The starting design is a 92-residue minibinder that sits against a mostly helical face of acyl carrier protein from Hyphomicrobiales. Every structure and binding change described here is a computational prediction, and none is an experimental observation.

Target sequence: MNDVPTVTLDAVREWMIGYVSSTLEIPREVAAPDATFDTYGLDSAEGVIMAGVIEEEFGIEIDPAVFFEDPTINGVAAVVVRLRREQTGG

Starting design: SEDWKRFKAALDLPGDYPELFQGLANKFKNKKHYLVAKVIKDEKGRVVEVVFVIVPRGARRYIEKERIKVKDLTEEKYEEIVDRIVEEYENQ

Structure prediction before any mutation:
Amino acid sequence: MNDVPTVTLDAVREWMIGYVSSTLEIPREVAAPDATFDTYGLDSAEGVIMAGVIEEEFGIEIDPAVFFEDPTINGVAAVVVRLRREQTGG
Amino acid sequence: SEDWKRFKAALDLPGDYPELFQGLANKFKNKKHYLVAKVIKDEKGRVVEVVFVIVPRGARRYIEKERIKVKDLTEEKYEEIVDRIVEEYENQ
């Protein structure tokens, strides 16, 4: 039984680029997926807010502390895909 | 305290993650709020000011609670700020 939609790494990365770009009012190309969040001005408070938005968007529960193990869009997207599979099967 | 020592050491790191967040995020038992320390840096990348903020879980904005220059931030002041904010929000 796998009725839950699958979330791909590419989909999460694209969503996060859009979120960061819109939230910080910066061009999408500035939000490079391999750049650390502080490089383009996403601070820890905005990161915690984003974690809550990600919970809602991807239907998962997440401890924001895990985002900061690899604080990049790539790093967070990998965590989101892992948690989505673990918590929902998707 | 060990909490202060970790916080103080984290101020010298090239980001304001994760040591600043993890130490402060664990202050609340109810997981409805996160306490976060934001840093303000000068042109040379040195942290000169710390801003303590609350992020209610699921909120789209943070609430600034205290702003203090690093030169004024002692262990006693840090503990007073953190204890006061935690007490304010623990019952919300």
């Amino acid at each position: 039984m796998n009725d839950v939609p699958t979330v791909t790494l590419d989909a999460v990365r694209e969503w996060m680029i859009g979120y960061v770009s819109s939230t910080l009012e910066i061009p999408r190309e500035v939000a490079a997926p391999d750049a650390t969040f502080d490089t383009y001005g996403l601070d820890s408070a905005e990161g915690v807010i984003m974690a809550g938005v990600i919970e809602e968007e991807f239907g998962i529960e997440i401890d924001p502390a895990v985002f900061f193990e690899d604080p990049t869009i790539n790093g967070v997207a990998a965590v989101v895909v892992r948690l989505r599979r673990e918590q929902t099967g998707g | 305290s060990e909490d202060w020592k970790r916080f103080k050491a984290a101020l010298d790191l090239p980001g304001d993650y994760p040591e600043l967040f993890q130490g402060l995020a664990n202050k609340f038992k109810n997981k409805k709020h996160y306490l976060v320390a934001k840093v303000i840096k000068d042109e040379k990348g040195r942290v000169v000011e710390v801003v303590f903020v609350i992020v209610p879980r699921g909120a789209r904005r943070y609430i600034e609670k205290e702003r203090i220059k690093v030169k004024d931030l002692t262990e006693e002041k840090y503990e007073e700020i953190v204890d006061r904010i935690v007490e304010e929000y623990e019952n919300q």

From the binder's second helix, P18 rests on target F68, and F21 lies among target V48, P64, A65 and F68. Along its first strand, Y34 meets target V48 and P64, V36 meets target S44 and A45, and K38 touches target A45 while forming a salt bridge with target D43. V55, on its second strand, covers target V48 and I49. In the following loop, R57 pairs with target E55, R60 leans on target V53, and Y62 lies against target A45 and I49.

Each trial makes substitutions in the parent sequence, the best binder so far. Residues belong to the binder unless identified as the target's.

Q: Trial 1 makes the strand substitutions A37M and V55T. What happens?

A: Computed binding goes down sharply. The variant cannot be placed reliably on the target, so its contacts are unknown. Threonine may bring a poorly tolerated hydroxyl to target V48 and I49, while methionine may crowd the binder at a position that had no lasting target contact. The starting design remains the parent sequence.

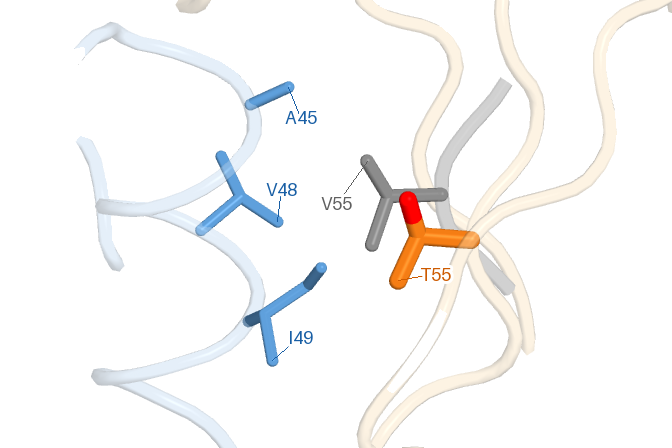
V55T near target A45, V48 and I49, with the old side chain in gray, the new one in orange and target residues in blue. Throughout, dashed lines are the polar contacts of just the one model drawn; only those that persist from model to model count as bonds in the text.

Q: How does trial 2 fare with K38W and V55I?

A: It gives a large predicted loss, again without a dependable bound structure. Tryptophan cannot replace lysine's salt bridge to target D43, and isoleucine adds bulk where valine met target V48 and I49. Either could be responsible.

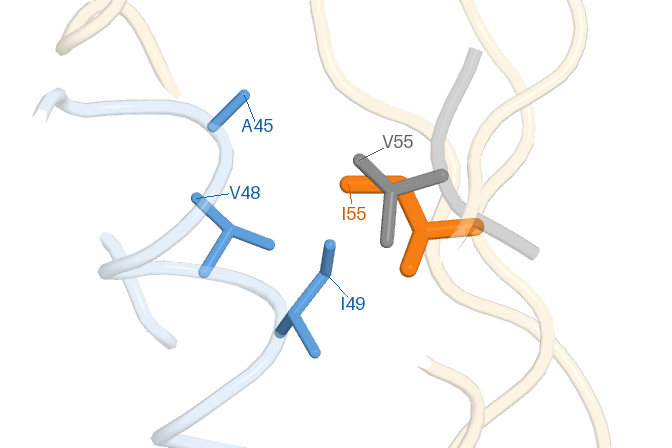
V55I beside target A45, V48 and I49.

Q: Trial 3 changes both strands with Y34R and V53I. What is the result?

A: Computed binding goes down. R34 keeps tyrosine's contacts with target V48 and P64, adding a salt bridge to target E55 and a hydrogen bond to the backbone of target I62. I53 settles against target A45, which valine only grazed. However, F21 loses target F68, and V36 and K38 lose target A45. The new polar bonds may not repay the disturbed packing.

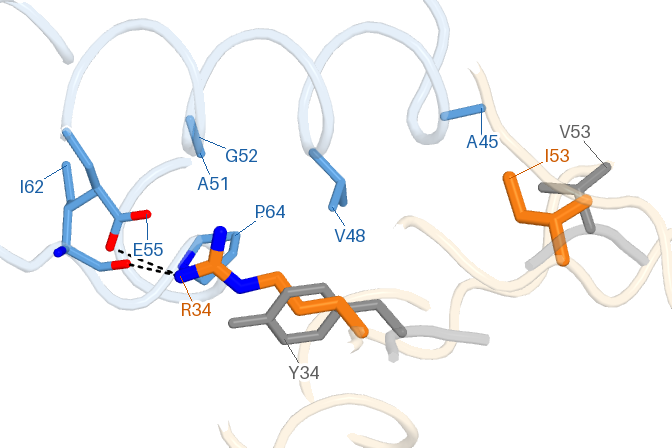
Y34R and V53I with target A45, V48, A51, G52, E55, I62 and P64.

Q: What follows from K38M and R57K in trial 4?

A: The result is a predicted loss. K57 preserves the salt bridge to target E55. M38 still touches target A45 but has no charge to pair with target D43, and V36 slips off target A45. The missing charge pair is a plausible cause, though it is not tested alone.

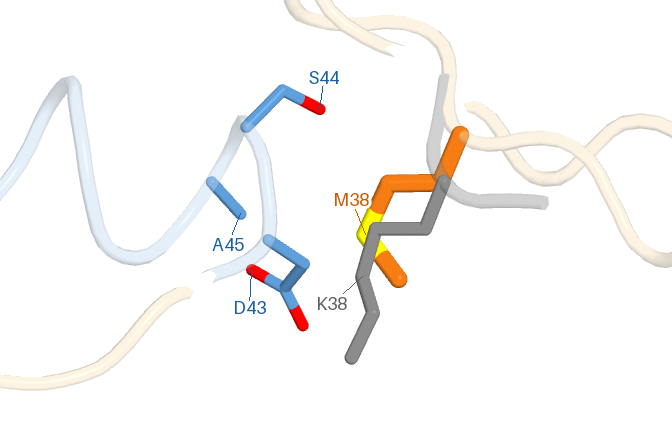
K38M next to target D43, S44 and A45.

Q: Trial 5 puts Y17K and F21Y into the second helix. How does it compare?

A: Computed binding goes up, and this variant becomes the parent sequence. Y21 meets target V48, P64, A65 and F68 just as phenylalanine did, so its added hydroxyl appears to be accommodated. Y17 only brushed target S44, and K17 has no consistent partner. These similar contacts do not explain the gain.

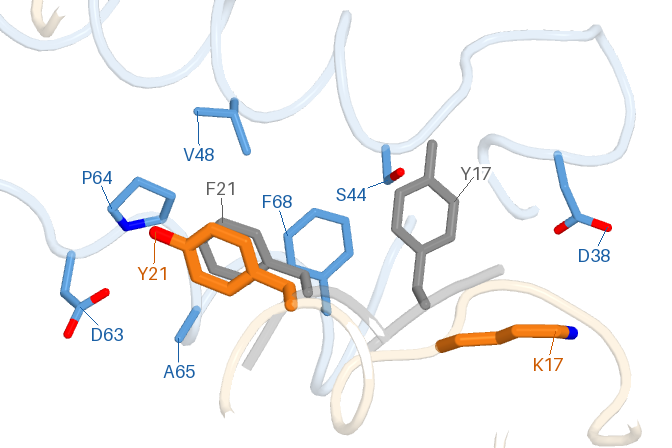
F21Y and Y17K with target D38, S44, V48, D63, P64, A65 and F68.

Q: What do P18S, R57M and R60K do in trial 6?

A: They bring a steep predicted loss. S18 only skims target F68, where proline rested, and M57 stays beside target E55 without a salt bridge. In the parent sequence, R60 lies on target V53 and pairs with target E56, whereas K60 hardly reaches either. Y62 also loses target I49, although V55 gains target A45. Weaker packing and lost charge pairs probably add together.

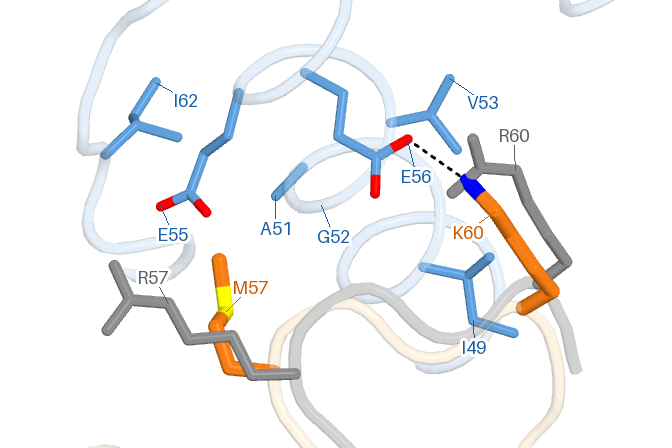
R57M and R60K with target I49, A51, G52, V53, E55, E56 and I62.

Q: Trial 7 combines Y21I, Q22V and R60W. What is predicted?

A: Computed binding falls a long way, and no reliable placement emerges. The substitutions remove the ring among target V48, P64, A65 and F68, the helix glutamine touching target A65, and the charge facing target E56. Their separate effects cannot be told apart.

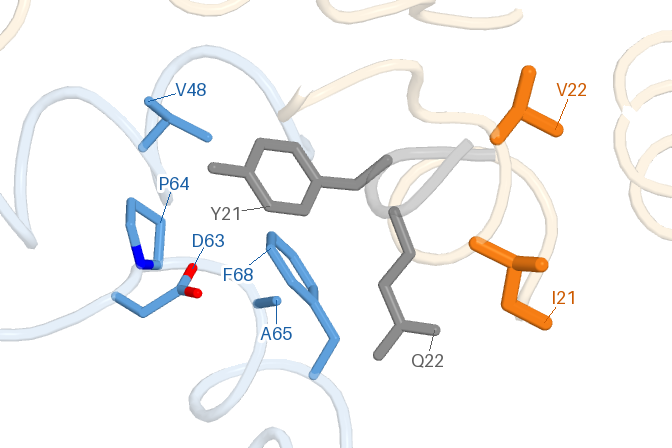
Y21I and Q22V, laid onto the earlier design's pose, with target V48, D63, P64, A65 and F68.

Q: Where do G15R, Y21I and Y34F leave the design in trial 8?

A: Computed binding is essentially unchanged, and the parent sequence is kept. Loop residue R15 grazes target D38 as glycine did, and F34 retains target V48 and P64 without a hydroxyl. I21 loses tyrosine's steady contacts, while R57 gains a hydrogen bond to the backbone of target I62. That bond may compensate, but in any case a ring at position 21 is dispensable in this combination.

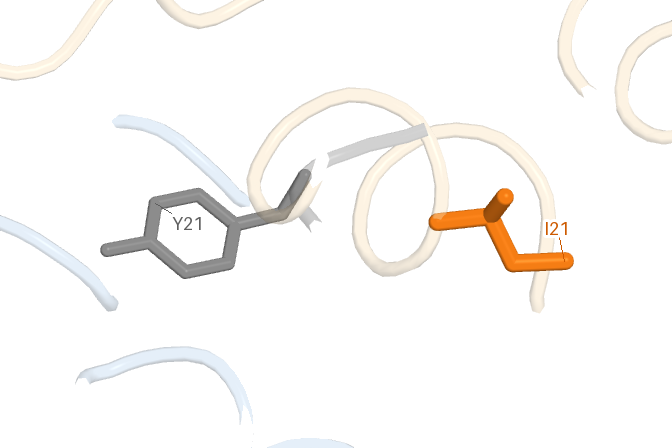
Y21I with the old binder laid onto the new pose and no target residue near enough to draw.

Q: Trial 9 introduces Q22L, R61L and Y62F. What comes of it?

A: There is a predicted loss, and the binder shifts. L22 gives up target A65, L61 loses a faint contact with target I49, and F62 adds target V48 to tyrosine's contacts. Y21 gains target A45 and a backbone hydrogen bond with target S44, and K31 reaches target E61. But P18 and Y21 leave target F68, and Y34 leaves target V48, which may cost more than the new contacts return.

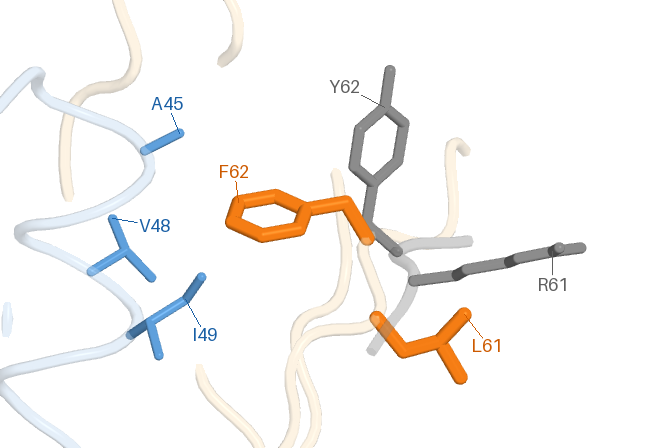
Y62F and R61L near target A45, V48 and I49, with the old binder laid onto the new pose.

Q: How do Y34F, R60A and R61L play out in trial 10?

A: Computed binding drops heavily. F34 retains target V48 and P64, and position 61 still brushes target I49. Alanine at 60, short and uncharged, loses both target V53 and the salt bridge to target E56. As the clearest contact change, R60A is the likeliest cause.

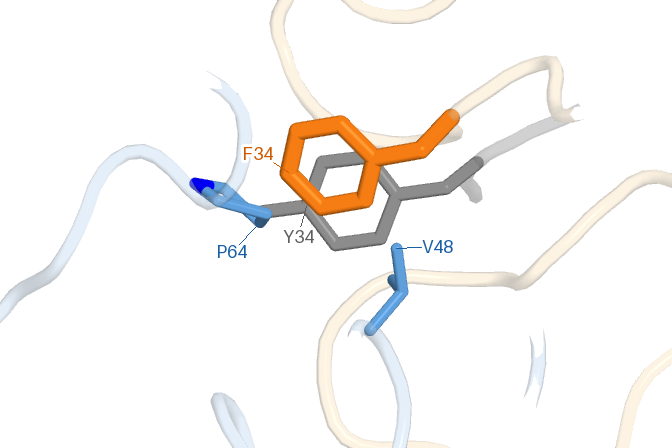
Y34F beside target V48 and P64.

Q: Trial 11 pairs Q22E with K31P. What is the effect?

A: Computed binding holds about level, and neither substitution is carried forward. E22 loses glutamine's contact with target A65, and loop position 31 has no steady partner before or after. The glutamine contact seems to contribute little.

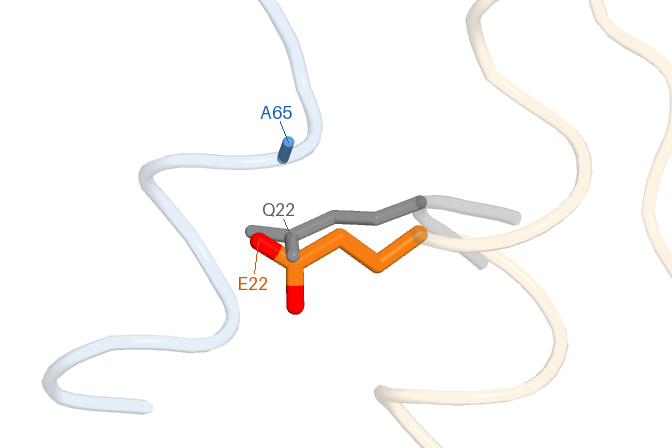
Q22E near target A65.

Q: What happens when trial 12 changes a loop with A59V, R60Y and R61N?

A: The predicted loss is large, and the bound arrangement is uncertain. A59 and R61 only grazed target I49, whereas R60 engaged target V53 and E56. Tyrosine cannot supply arginine's positive charge, although three adjacent substitutions could also reshape the loop.

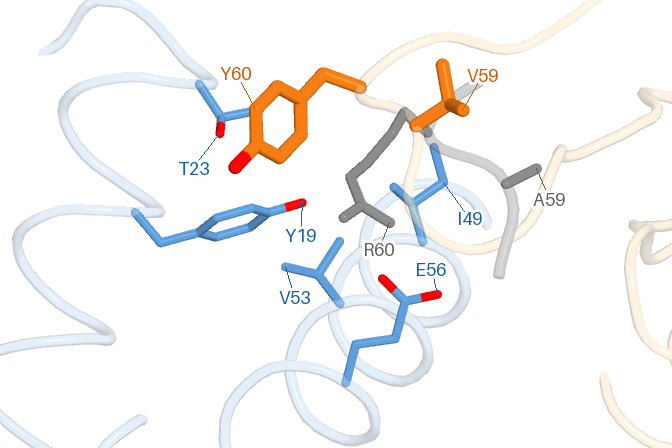
R60Y and A59V with target Y19, T23, I49, V53 and E56.

Q: Trial 13 makes Y21H and A59M. How does the design respond?

A: Computed binding goes far down. H21 leaves target V48, P64, A65 and F68 to touch and hydrogen-bond with target S44, to which D16 also forms new hydrogen bonds. M59, like alanine, just brushes target I49. Polar bonds that compete with water may be a poor trade for nonpolar packing, but trial 8 shows that losing the Y21 contacts need not be this costly.

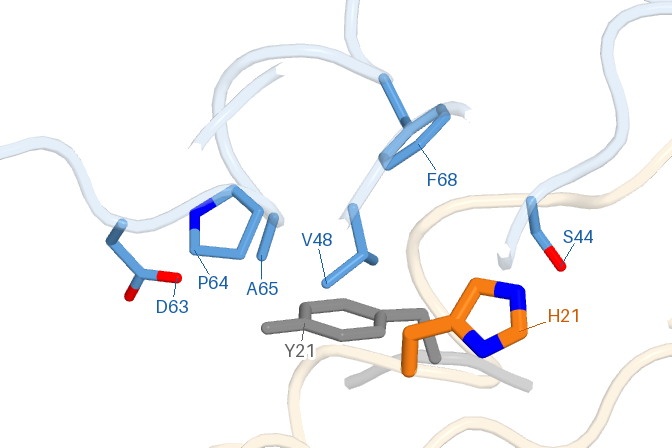
Y21H with target S44, V48, D63, P64, A65 and F68.

Q: What do L13N, P14G and P18L yield in trial 14?

A: They yield a large predicted gain, and all three enter the parent sequence. L18 keeps target F68 and extends to target E69. K17 now forms a salt bridge with target D38 and also lies against target F68. Loop positions 13 and 14 have no lasting target contact in either design. Leucine offers more nonpolar surface, and removing two prolines may let the loop and helix settle differently, but no single substitution can be credited.

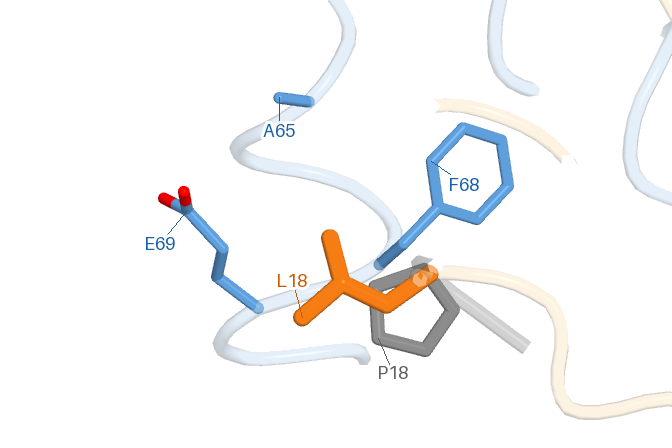
P18L beside target A65, F68 and E69.

Q: Trial 15 brings together L18N, Y21F and K38P. What is the outcome?

A: Computed binding goes down steeply. N18 keeps target F68 but loses target E69, while F21 preserves tyrosine's contacts. P38 loses the salt bridge and only skims target D43, S44 and A45. Proline also lacks the backbone NH used in strand pairing, so distortion may compound the lost contacts.

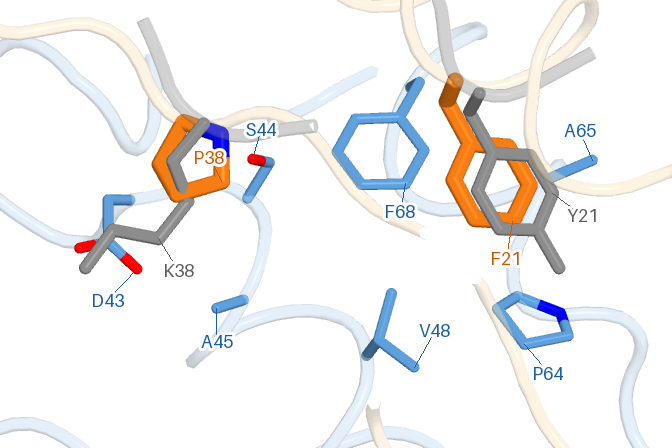
Y21F and K38P with target D43, S44, A45, V48, P64, A65 and F68.

Q: How does trial 16 turn out with K17D and R61N?

A: It produces a predicted loss. D17 still touches target F68, but the salt bridge to target D38 is gone, and Y21 loses target V48. Position 61 remains in marginal contact with target I49. Placing a negative charge near an acidic target residue is the more likely explanation.

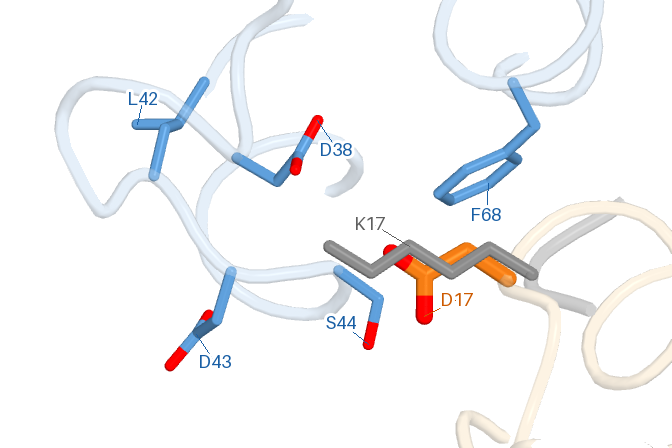
K17D with target D38, L42, D43, S44 and F68.

Q: Trial 17 makes Y21L and V55A. What follows?

A: A large predicted loss follows, with no trustworthy placement of the binder. Y21 and V55 both met target V48, and V55 also covered target I49. Shrinking both may leave this hydrophobic patch poorly covered.

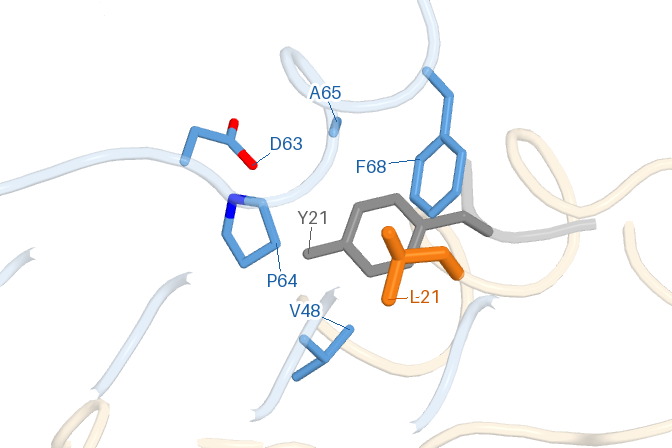
Y21L with target V48, D63, P64, A65 and F68.

The best design overall comes from trial 14 and carries L13N, P14G, Y17K, P18L and F21Y. Its computed binding is far above that of the starting design, and its interface is predicted with confidence.

Final design: SEDWKRFKAALDNGGDKLELYQGLANKFKNKKHYLVAKVIKDEKGRVVEVVFVIVPRGARRYIEKERIKVKDLTEEKYEEIVDRIVEEYENQ

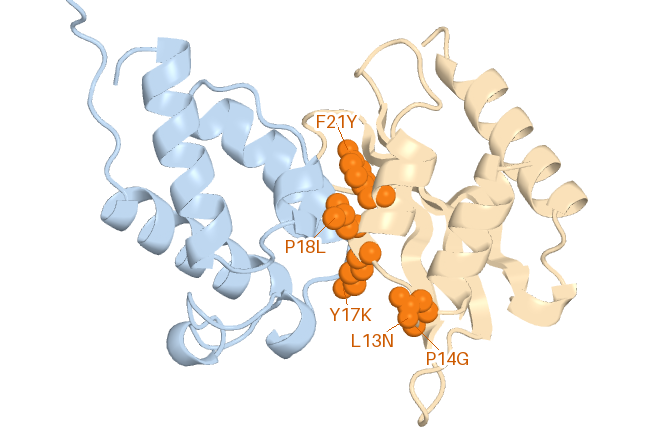
The whole final complex, with the target in pale blue, the binder in pale orange and side chains that differ from the start as orange spheres.

The predictions favor a binder that covers the target's nonpolar surface at A45, V48, I49, P64, A65 and F68. The best design does so with leucine at 18, aromatic rings at 21, 34 and 62, and compact valines at 36 and 55. Phenylalanine can make the same contacts as tyrosine at 21 and 34, and isoleucine at 21 is tolerated in one combination.

Around that surface, the predictions favor long, positively charged side chains facing the target's acids: K17 for target D38, K38 for target D43 and R57 for target E55. R60 lies on target V53 and in some models also pairs with target E56, contacts that lysine does not reproduce.

The changes to avoid are removing or reversing those charges, replacing V55, putting small polar residues at 18 or histidine at 21, and adding polar bonds at the expense of contact with target F68. Each comes with a predicted loss, though always alongside other substitutions, so the overall pattern of nonpolar packing bordered by positive charge is better supported than any single choice.